The starting design is a nanobody (VHH) modelled against large ribosomal subunit protein uL29 from Candidatus Doudnabacteria. All structures and binding outcomes here come from computation, and none has been measured. Numbering runs sequentially along each chain rather than by an antibody scheme.

Target sequence: MATEFYQSVELRTKTPEQLQRILSERQEKYRHLRFKVSSREVKNHRELRYMRREIARIQTTLNQKRAGAQPAADATK

Starting nanobody: QVQLVESGGGLVQVGGSLRLSCVVSGSTSSINTKGWYRQAPGKRREMVADIDSKGYTDYAGSVKGRFTISRDNAKKTSYLQMNNVKPEDTGVYYCRLDDYFIYWGQGTQVTVSS

Predicted starting complex, target first:
Amino acid sequence: MATEFYQSVELRTKTPEQLQRILSERQEKYRHLRFKVSSREVKNHRELRYMRREIARIQTTLNQKRAGAQPAADATK
Amino acid sequence: QVQLVESGGGLVQVGGSLRLSCVVSGSTSSINTKGWYRQAPGKRREMVADIDSKGYTDYAGSVKGRFTISRDNAKKTSYLQMNNVKPEDTGVYYCRLDDYFIYWGQGTQVTVSS
């Protein structure tokens, strides 16, 4: 079974708004998967580690886009 | 095991319409995002549209206003309604599911002819 997660190449194509929605969904999924692993419903422990890394990639990409795209207008809102 | 099966591809005339369907089988969570991607020969696979479990949609700029994504959660199906198709819409269209993991269908060919 091929296991696939968001990668930086794809994440860089997304707007900050899209990234925030993805981040929120992945964080919720992480909490659910963590619960399933601790309750023995799912045994894929490495997928928790990969999902943590995925969430970190999303957060990093989001931070980079906000830092690199911070026009003065956004600062006045 | 999760499987995605696309249908509805084929030949369509410029300016015409086509509806793609993707049925998900297997166990998935209720919180997921369904999407459609496409790949033209010699190009990268690109996002066309996606729709999250709350119904929020995103579209590539090149298809906005022409394509509509929707989902039927009871049938575990997503749809891509393609209207006013153009030659640049030609390619293999892939169904995608973002659940705990990202899953892909096998792809369906869409060919826009003049």

The nanobody lies across a charged helical face and the target's N-terminal loop. In CDR1, Ser29, Ile31 and Thr33 meet the target stretch from Glu25 to Lys29, while CDR2 reaches target Gln18 and Arg21. CDR3 spans both surfaces: Tyr100 rests on the helix, and Phe101 and Ile102 lie along the loop. Binder Tyr37 and Arg96 hold target Glu10. Each step is compared with the parent sequence, the best design up to that point.

The first step combines S29A with D98Y and is predicted to diminish binding sharply. Binder Ser29 donates or accepts a hydrogen bond at target Lys29, which alanine only grazes. Binder Asp98 hydrogen-bonds to target Tyr6, whereas Tyr98 packs against Tyr6 and Arg26 and bonds to Arg26 and Glu54. Meanwhile binder Ile102 loses its packing on Tyr6, so the new ring may gain contacts at a neighbour's expense. Neither substitution can be blamed alone.

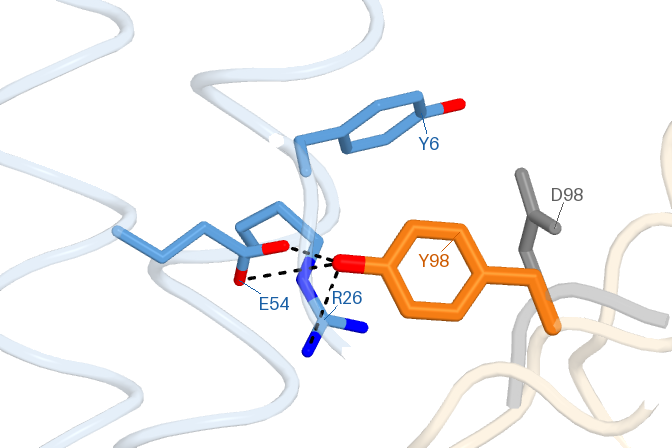
D98Y beside target Tyr6, Arg26 and Glu54, with the old side chain gray, the new one orange and target residues blue. These views use one predicted model apiece and draw its polar contacts as dashes; the text goes by what most predictions agree on, which may be fewer bonds.

With Y100G and I102R, predicted binding is greatly reduced, and no reliable pose emerges. In the parent, Tyr100 covers target Lys29, His32, Leu33 and Lys36, while Ile102 packs along target Glu4, Phe5 and Tyr6 and pairs backbones with Glu4. Removing one side chain and charging the other plausibly weakens CDR3 on both surfaces.

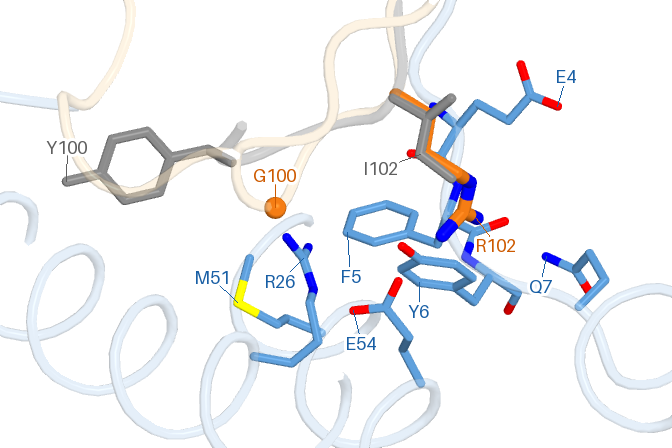
Y100G and I102R, overlaid on the parent's pose, near target Glu4, Phe5, Tyr6 and Arg26.

Y56N, in CDR2, underperforms in silico. Binder Tyr56 lies against target Arg21, but asparagine makes no consistent contact, and binder Tyr100 also loses its packing on target His32. An aromatic ring offers arginine a broad face that a short amide probably cannot replace.

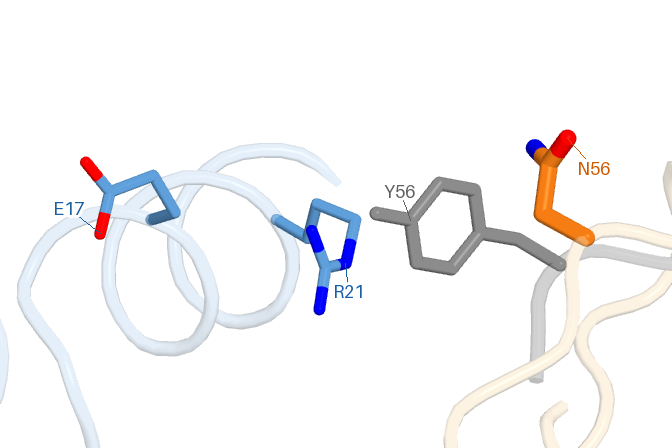
Y56N with target Glu17 and Arg21.

S29N is predicted to boost binding and becomes the parent sequence. The serine's hydrogen bond gives way to a light touch on target Lys29 and His32, and binder Ile31 and Asp99 lose polar links to Lys29. Binder Asp98 gains packing on target Tyr6, though both it and Asp52 now approach the like-charged target Glu25. These contacts do not readily explain the gain.

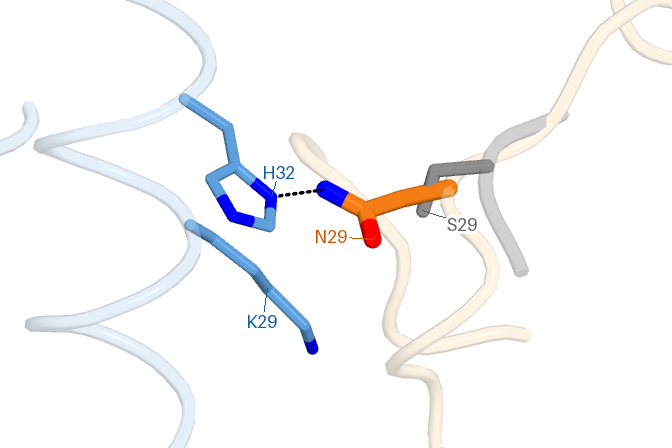
S29N with target Lys29 and His32.

Pairing I31P with F101Q leaves predicted binding much reduced. Binder Ile31 packs on target Glu25, Glu28 and Lys29, where proline makes just a backbone hydrogen bond to Lys29. Binder Phe101 contacts target Thr3, Phe5, Leu33 and Glu47; glutamine keeps Phe5 and hydrogen-bonds to Glu47 but gives up the rest. Both sites lose packing, so either could be responsible.

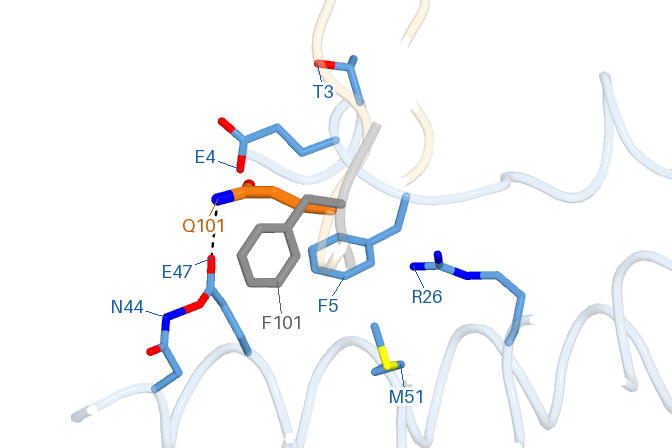
F101Q among target Thr3, Phe5 and Glu47.

F101Q alone also underperforms badly in silico, with no dependable pose. It is therefore enough to account for the previous loss. The phenyl ring bridges the target's loop and helices, and a flexible polar side chain seems a poor substitute.

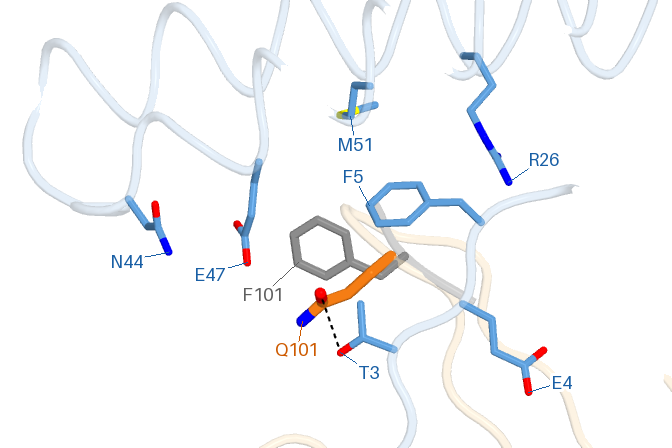
F101Q with target Thr3, Phe5, Glu47 and Met51.

N32R with Y56F is predicted to diminish binding severely, leaving the placement uncertain. Binder Asn32 only brushes target Glu25 and Lys29, and arginine would bring bulk and positive charge near that lysine. Phe56 keeps the ring that meets target Arg21 but lacks the hydroxyl. Their effects cannot be separated.

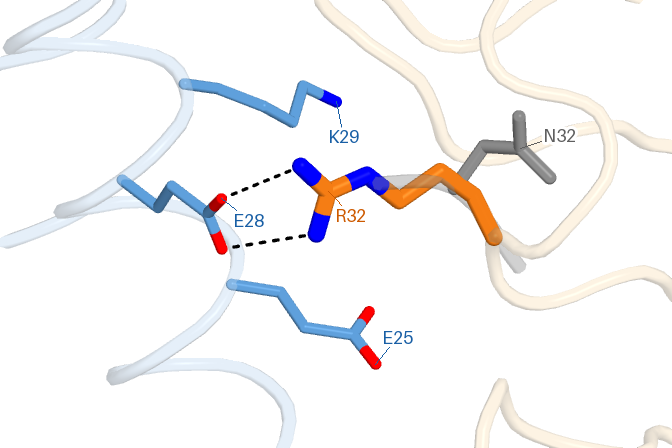
N32R near target Glu25, Glu28 and Lys29.

Predicted binding is again far lower with D98T and Y100F, and the complex is not confidently modelled. In this parent, Asp98 forms salt bridges with target Arg26 and Lys29, which threonine cannot make. Phenylalanine removes the hydroxyl from binder Tyr100, which packs on target Lys29, His32 and Leu33. Either change might contribute.

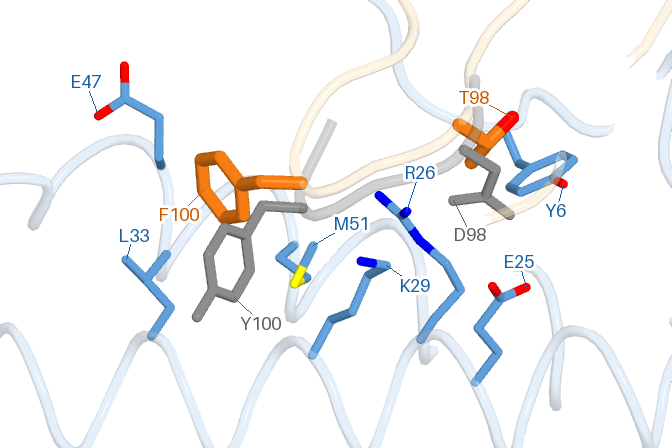
D98T and Y100F with target Tyr6, Arg26, Lys29 and Leu33.

The next step, N32D, underperforms by a wide margin in silico and yields no trustworthy pose. Aspartate is nearly the same shape as the binder's asparagine, but adds negative charge near target Glu25, already close to binder Asp52 and Asp98. Repulsion is a reasonable guess, though the old contact is slight.

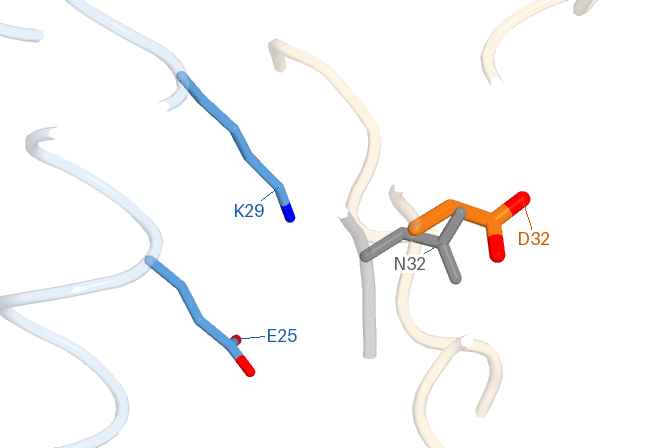
N32D beside target Glu25 and Lys29.

I102Y greatly reduces predicted binding, and the pose becomes uncertain. Binder Ile102 combines side-chain packing on the target's N-terminal loop with a backbone hydrogen bond to Glu4. Tyrosine, like the arginine tried earlier, may be too long to preserve that close fit.

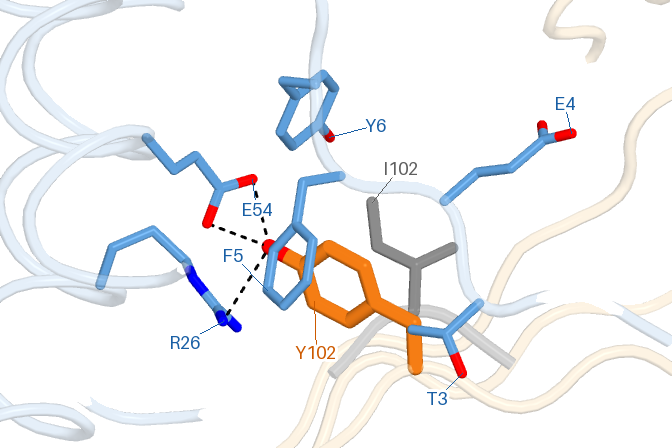
I102Y along target Glu4, Phe5 and Tyr6.

Together, N29Y and F101L are predicted to diminish binding steeply, with no settled pose. Tyrosine adds bulk where binder Asn29 skims target Lys29 and His32. Leucine keeps position 101 nonpolar but lacks the flat ring that meets target Phe5. Shape may matter there, although the pairing prevents a firm conclusion.

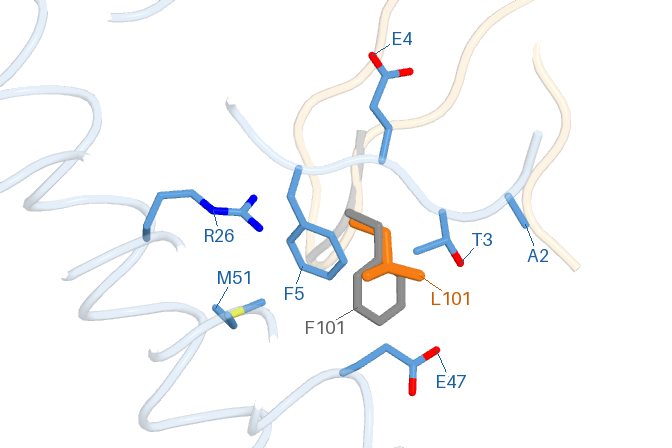
F101L near target Thr3, Phe5 and Glu47.

I31A with Y100Q falls far short of the parent in silico and cannot be placed reliably. Alanine shortens the side chain lying across target Glu25, Glu28 and Lys29, and glutamine puts a polar amide where the ring meets target His32 and Leu33. Lost nonpolar contact is a plausible common cause.

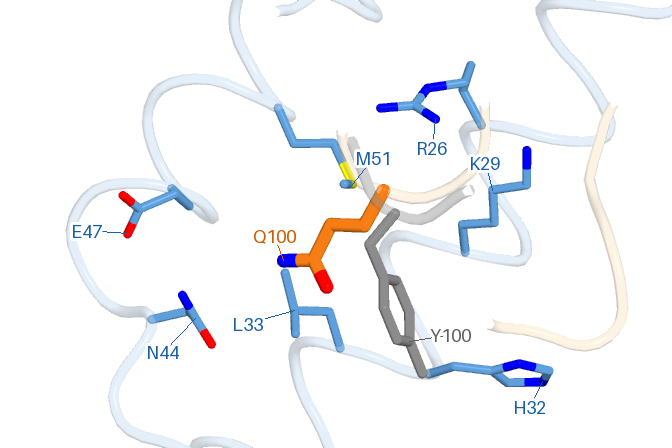
Y100Q, overlaid on the parent's pose, with target Lys29, His32 and Leu33.

Under Y100K, predicted binding is heavily reduced and no clear pose remains. Binder Tyr100 sits by target Arg26 and Lys29, with Lys36 nearby, so a lysine would probably face repulsion as well as supply less nonpolar surface.

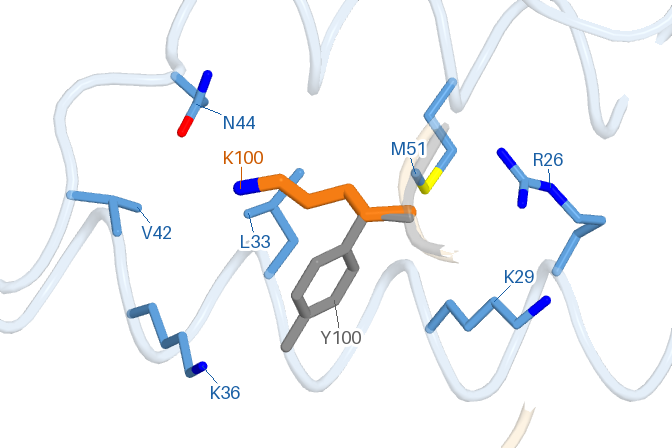
Y100K, overlaid on the parent's pose, near target Arg26, Lys29 and Lys36.

Y100F on its own is predicted to diminish binding just as categorically, again without a reliable pose. This large loss needs no help from D98T. Yet in this parent, Tyr100 bonds to target Arg26 through a backbone interaction and otherwise packs, so the contacts do not explain why losing the hydroxyl costs so much.

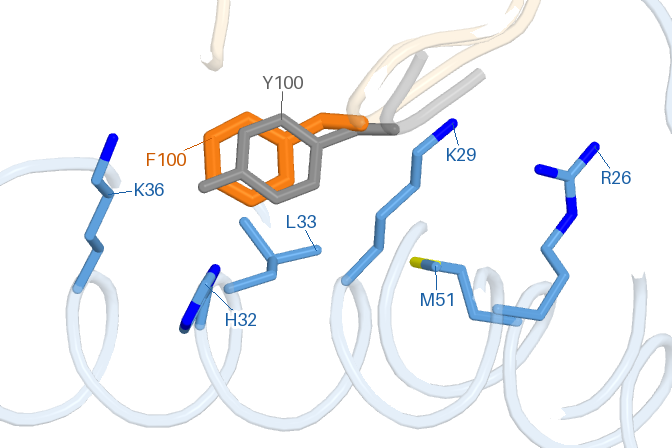
Y100F with target Arg26, Lys29, His32 and Leu33.

R96L with F101L strongly underperforms in silico, and its placement is unresolved. Binder Arg96 packs on target Tyr6 and forms a salt bridge with Glu10, which leucine cannot maintain. The ring at binder position 101 also goes. F101L has now appeared in two losing pairs, which casts suspicion on it without isolating it.

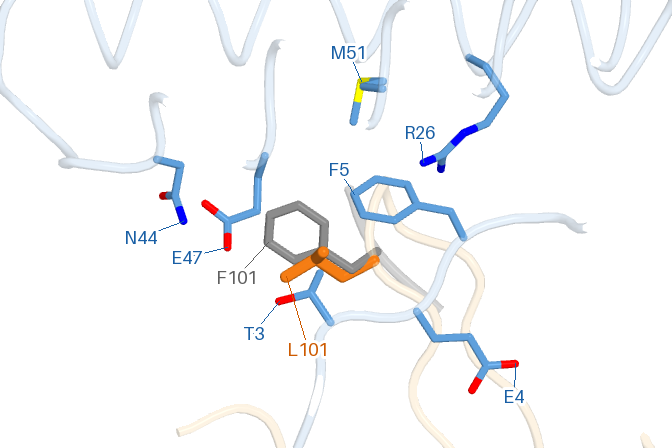
F101L, overlaid on the parent's pose, with target Thr3, Phe5 and Glu47.

For I31H and D98H, predicted binding is much reduced, with no convincing pose. One histidine replaces the aliphatic packing of binder Ile31 on the target helix; the other removes the charge facing target Arg26 and Lys29. Polar rings may fit these sites poorly, but their shares are unknown.

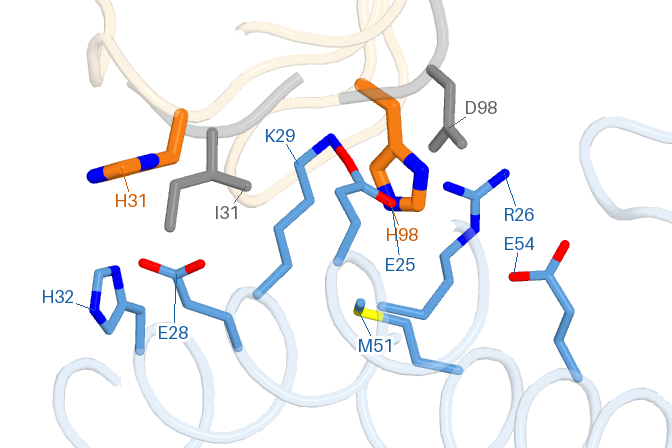
I31H and D98H with target Glu25, Arg26, Glu28 and Lys29.

I31P with T33A outperforms the parent in silico, and both are carried forward. Pro31 exchanges the isoleucine's packing for a backbone hydrogen bond to target Lys29, and Ala33 gives up the threonine's bond to target Glu25. Around them, binder Asn29 gains hydrogen bonds to target Lys29 and Lys36, and binder Asn32 bonds to Lys29. Binder Asp98 loses its salt bridge to target Arg26 but also its close approach to Glu25. CDR1 may be settling into a better shape, though neither substitution earns sole credit. The result further points to F101Q as the trouble in the earlier proline pair.

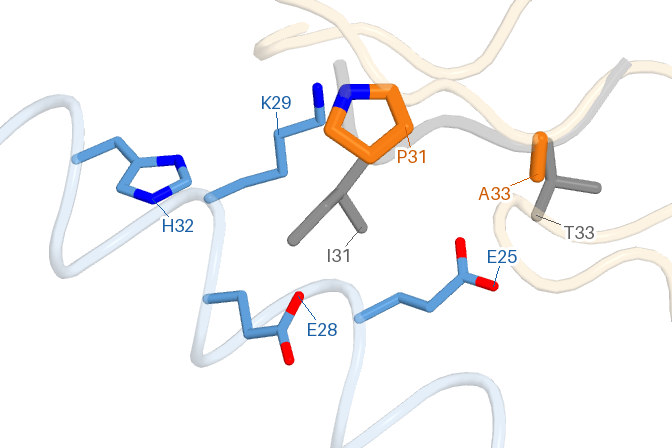
I31P and T33A beside target Glu25, Glu28 and Lys29.

With D98V and Y100L, predicted binding is improved, and the pair is kept. Val98 trades the aspartate's hydrogen bond to target Tyr6 for packing on both Tyr6 and Arg26. Leu100 retains the backbone hydrogen bond to Arg26 but packs on target Met51 instead of Lys29, His32 and Leu33. Binder Pro31 gains packing on target Glu25 and Glu28, while the new bonds from binder Asn29 to Lys36 and Asn32 to Lys29 disappear. Compact aliphatic groups may fit this region in a way earlier replacements did not, but they arrive together and on an altered CDR1.

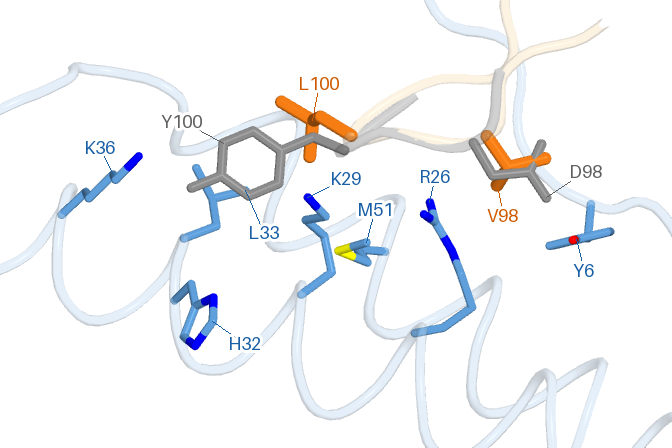
D98V and Y100L with target Tyr6, Arg26, Leu33 and Met51.

That design is the best overall. It carries S29N, I31P, T33A, D98V and Y100L, has a confidently modelled interface, and is predicted to bind far better than the start.

Final nanobody: QVQLVESGGGLVQVGGSLRLSCVVSGSTNSPNAKGWYRQAPGKRREMVADIDSKGYTDYAGSVKGRFTISRDNAKKTSYLQMNNVKPEDTGVYYCRLVDLFIYWGQGTQVTVSS

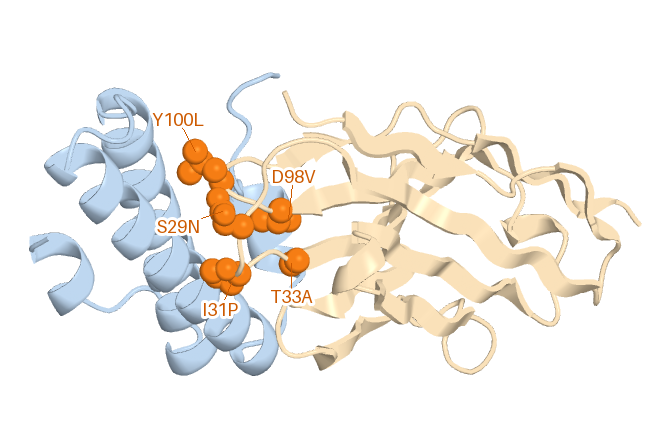
The final complex, with the target pale blue, the binder pale orange and side chains that differ from the start as orange spheres.

Against this target, the predictions favor a CDR3 that keeps aromatic Phe101 by target Phe5 and branched Ile102 along the N-terminal loop, with its backbone paired to Glu4. Valine at binder position 98 and leucine at 100 work as a pair, covering target Tyr6, Arg26 and Met51. The best model also retains salt bridges from binder Arg96 to target Glu10 and from Asp99 to target Lys29, though neither is tested in isolation. On the helix, the predictions favor Tyr56 against target Arg21, Asn29 near target Lys29, and Pro31 together with Ala33. They argue against a polar amide at binder position 56 or 101, a bulky ring at 102, negative charge at 32, and lysine or even phenylalanine in place of Tyr100.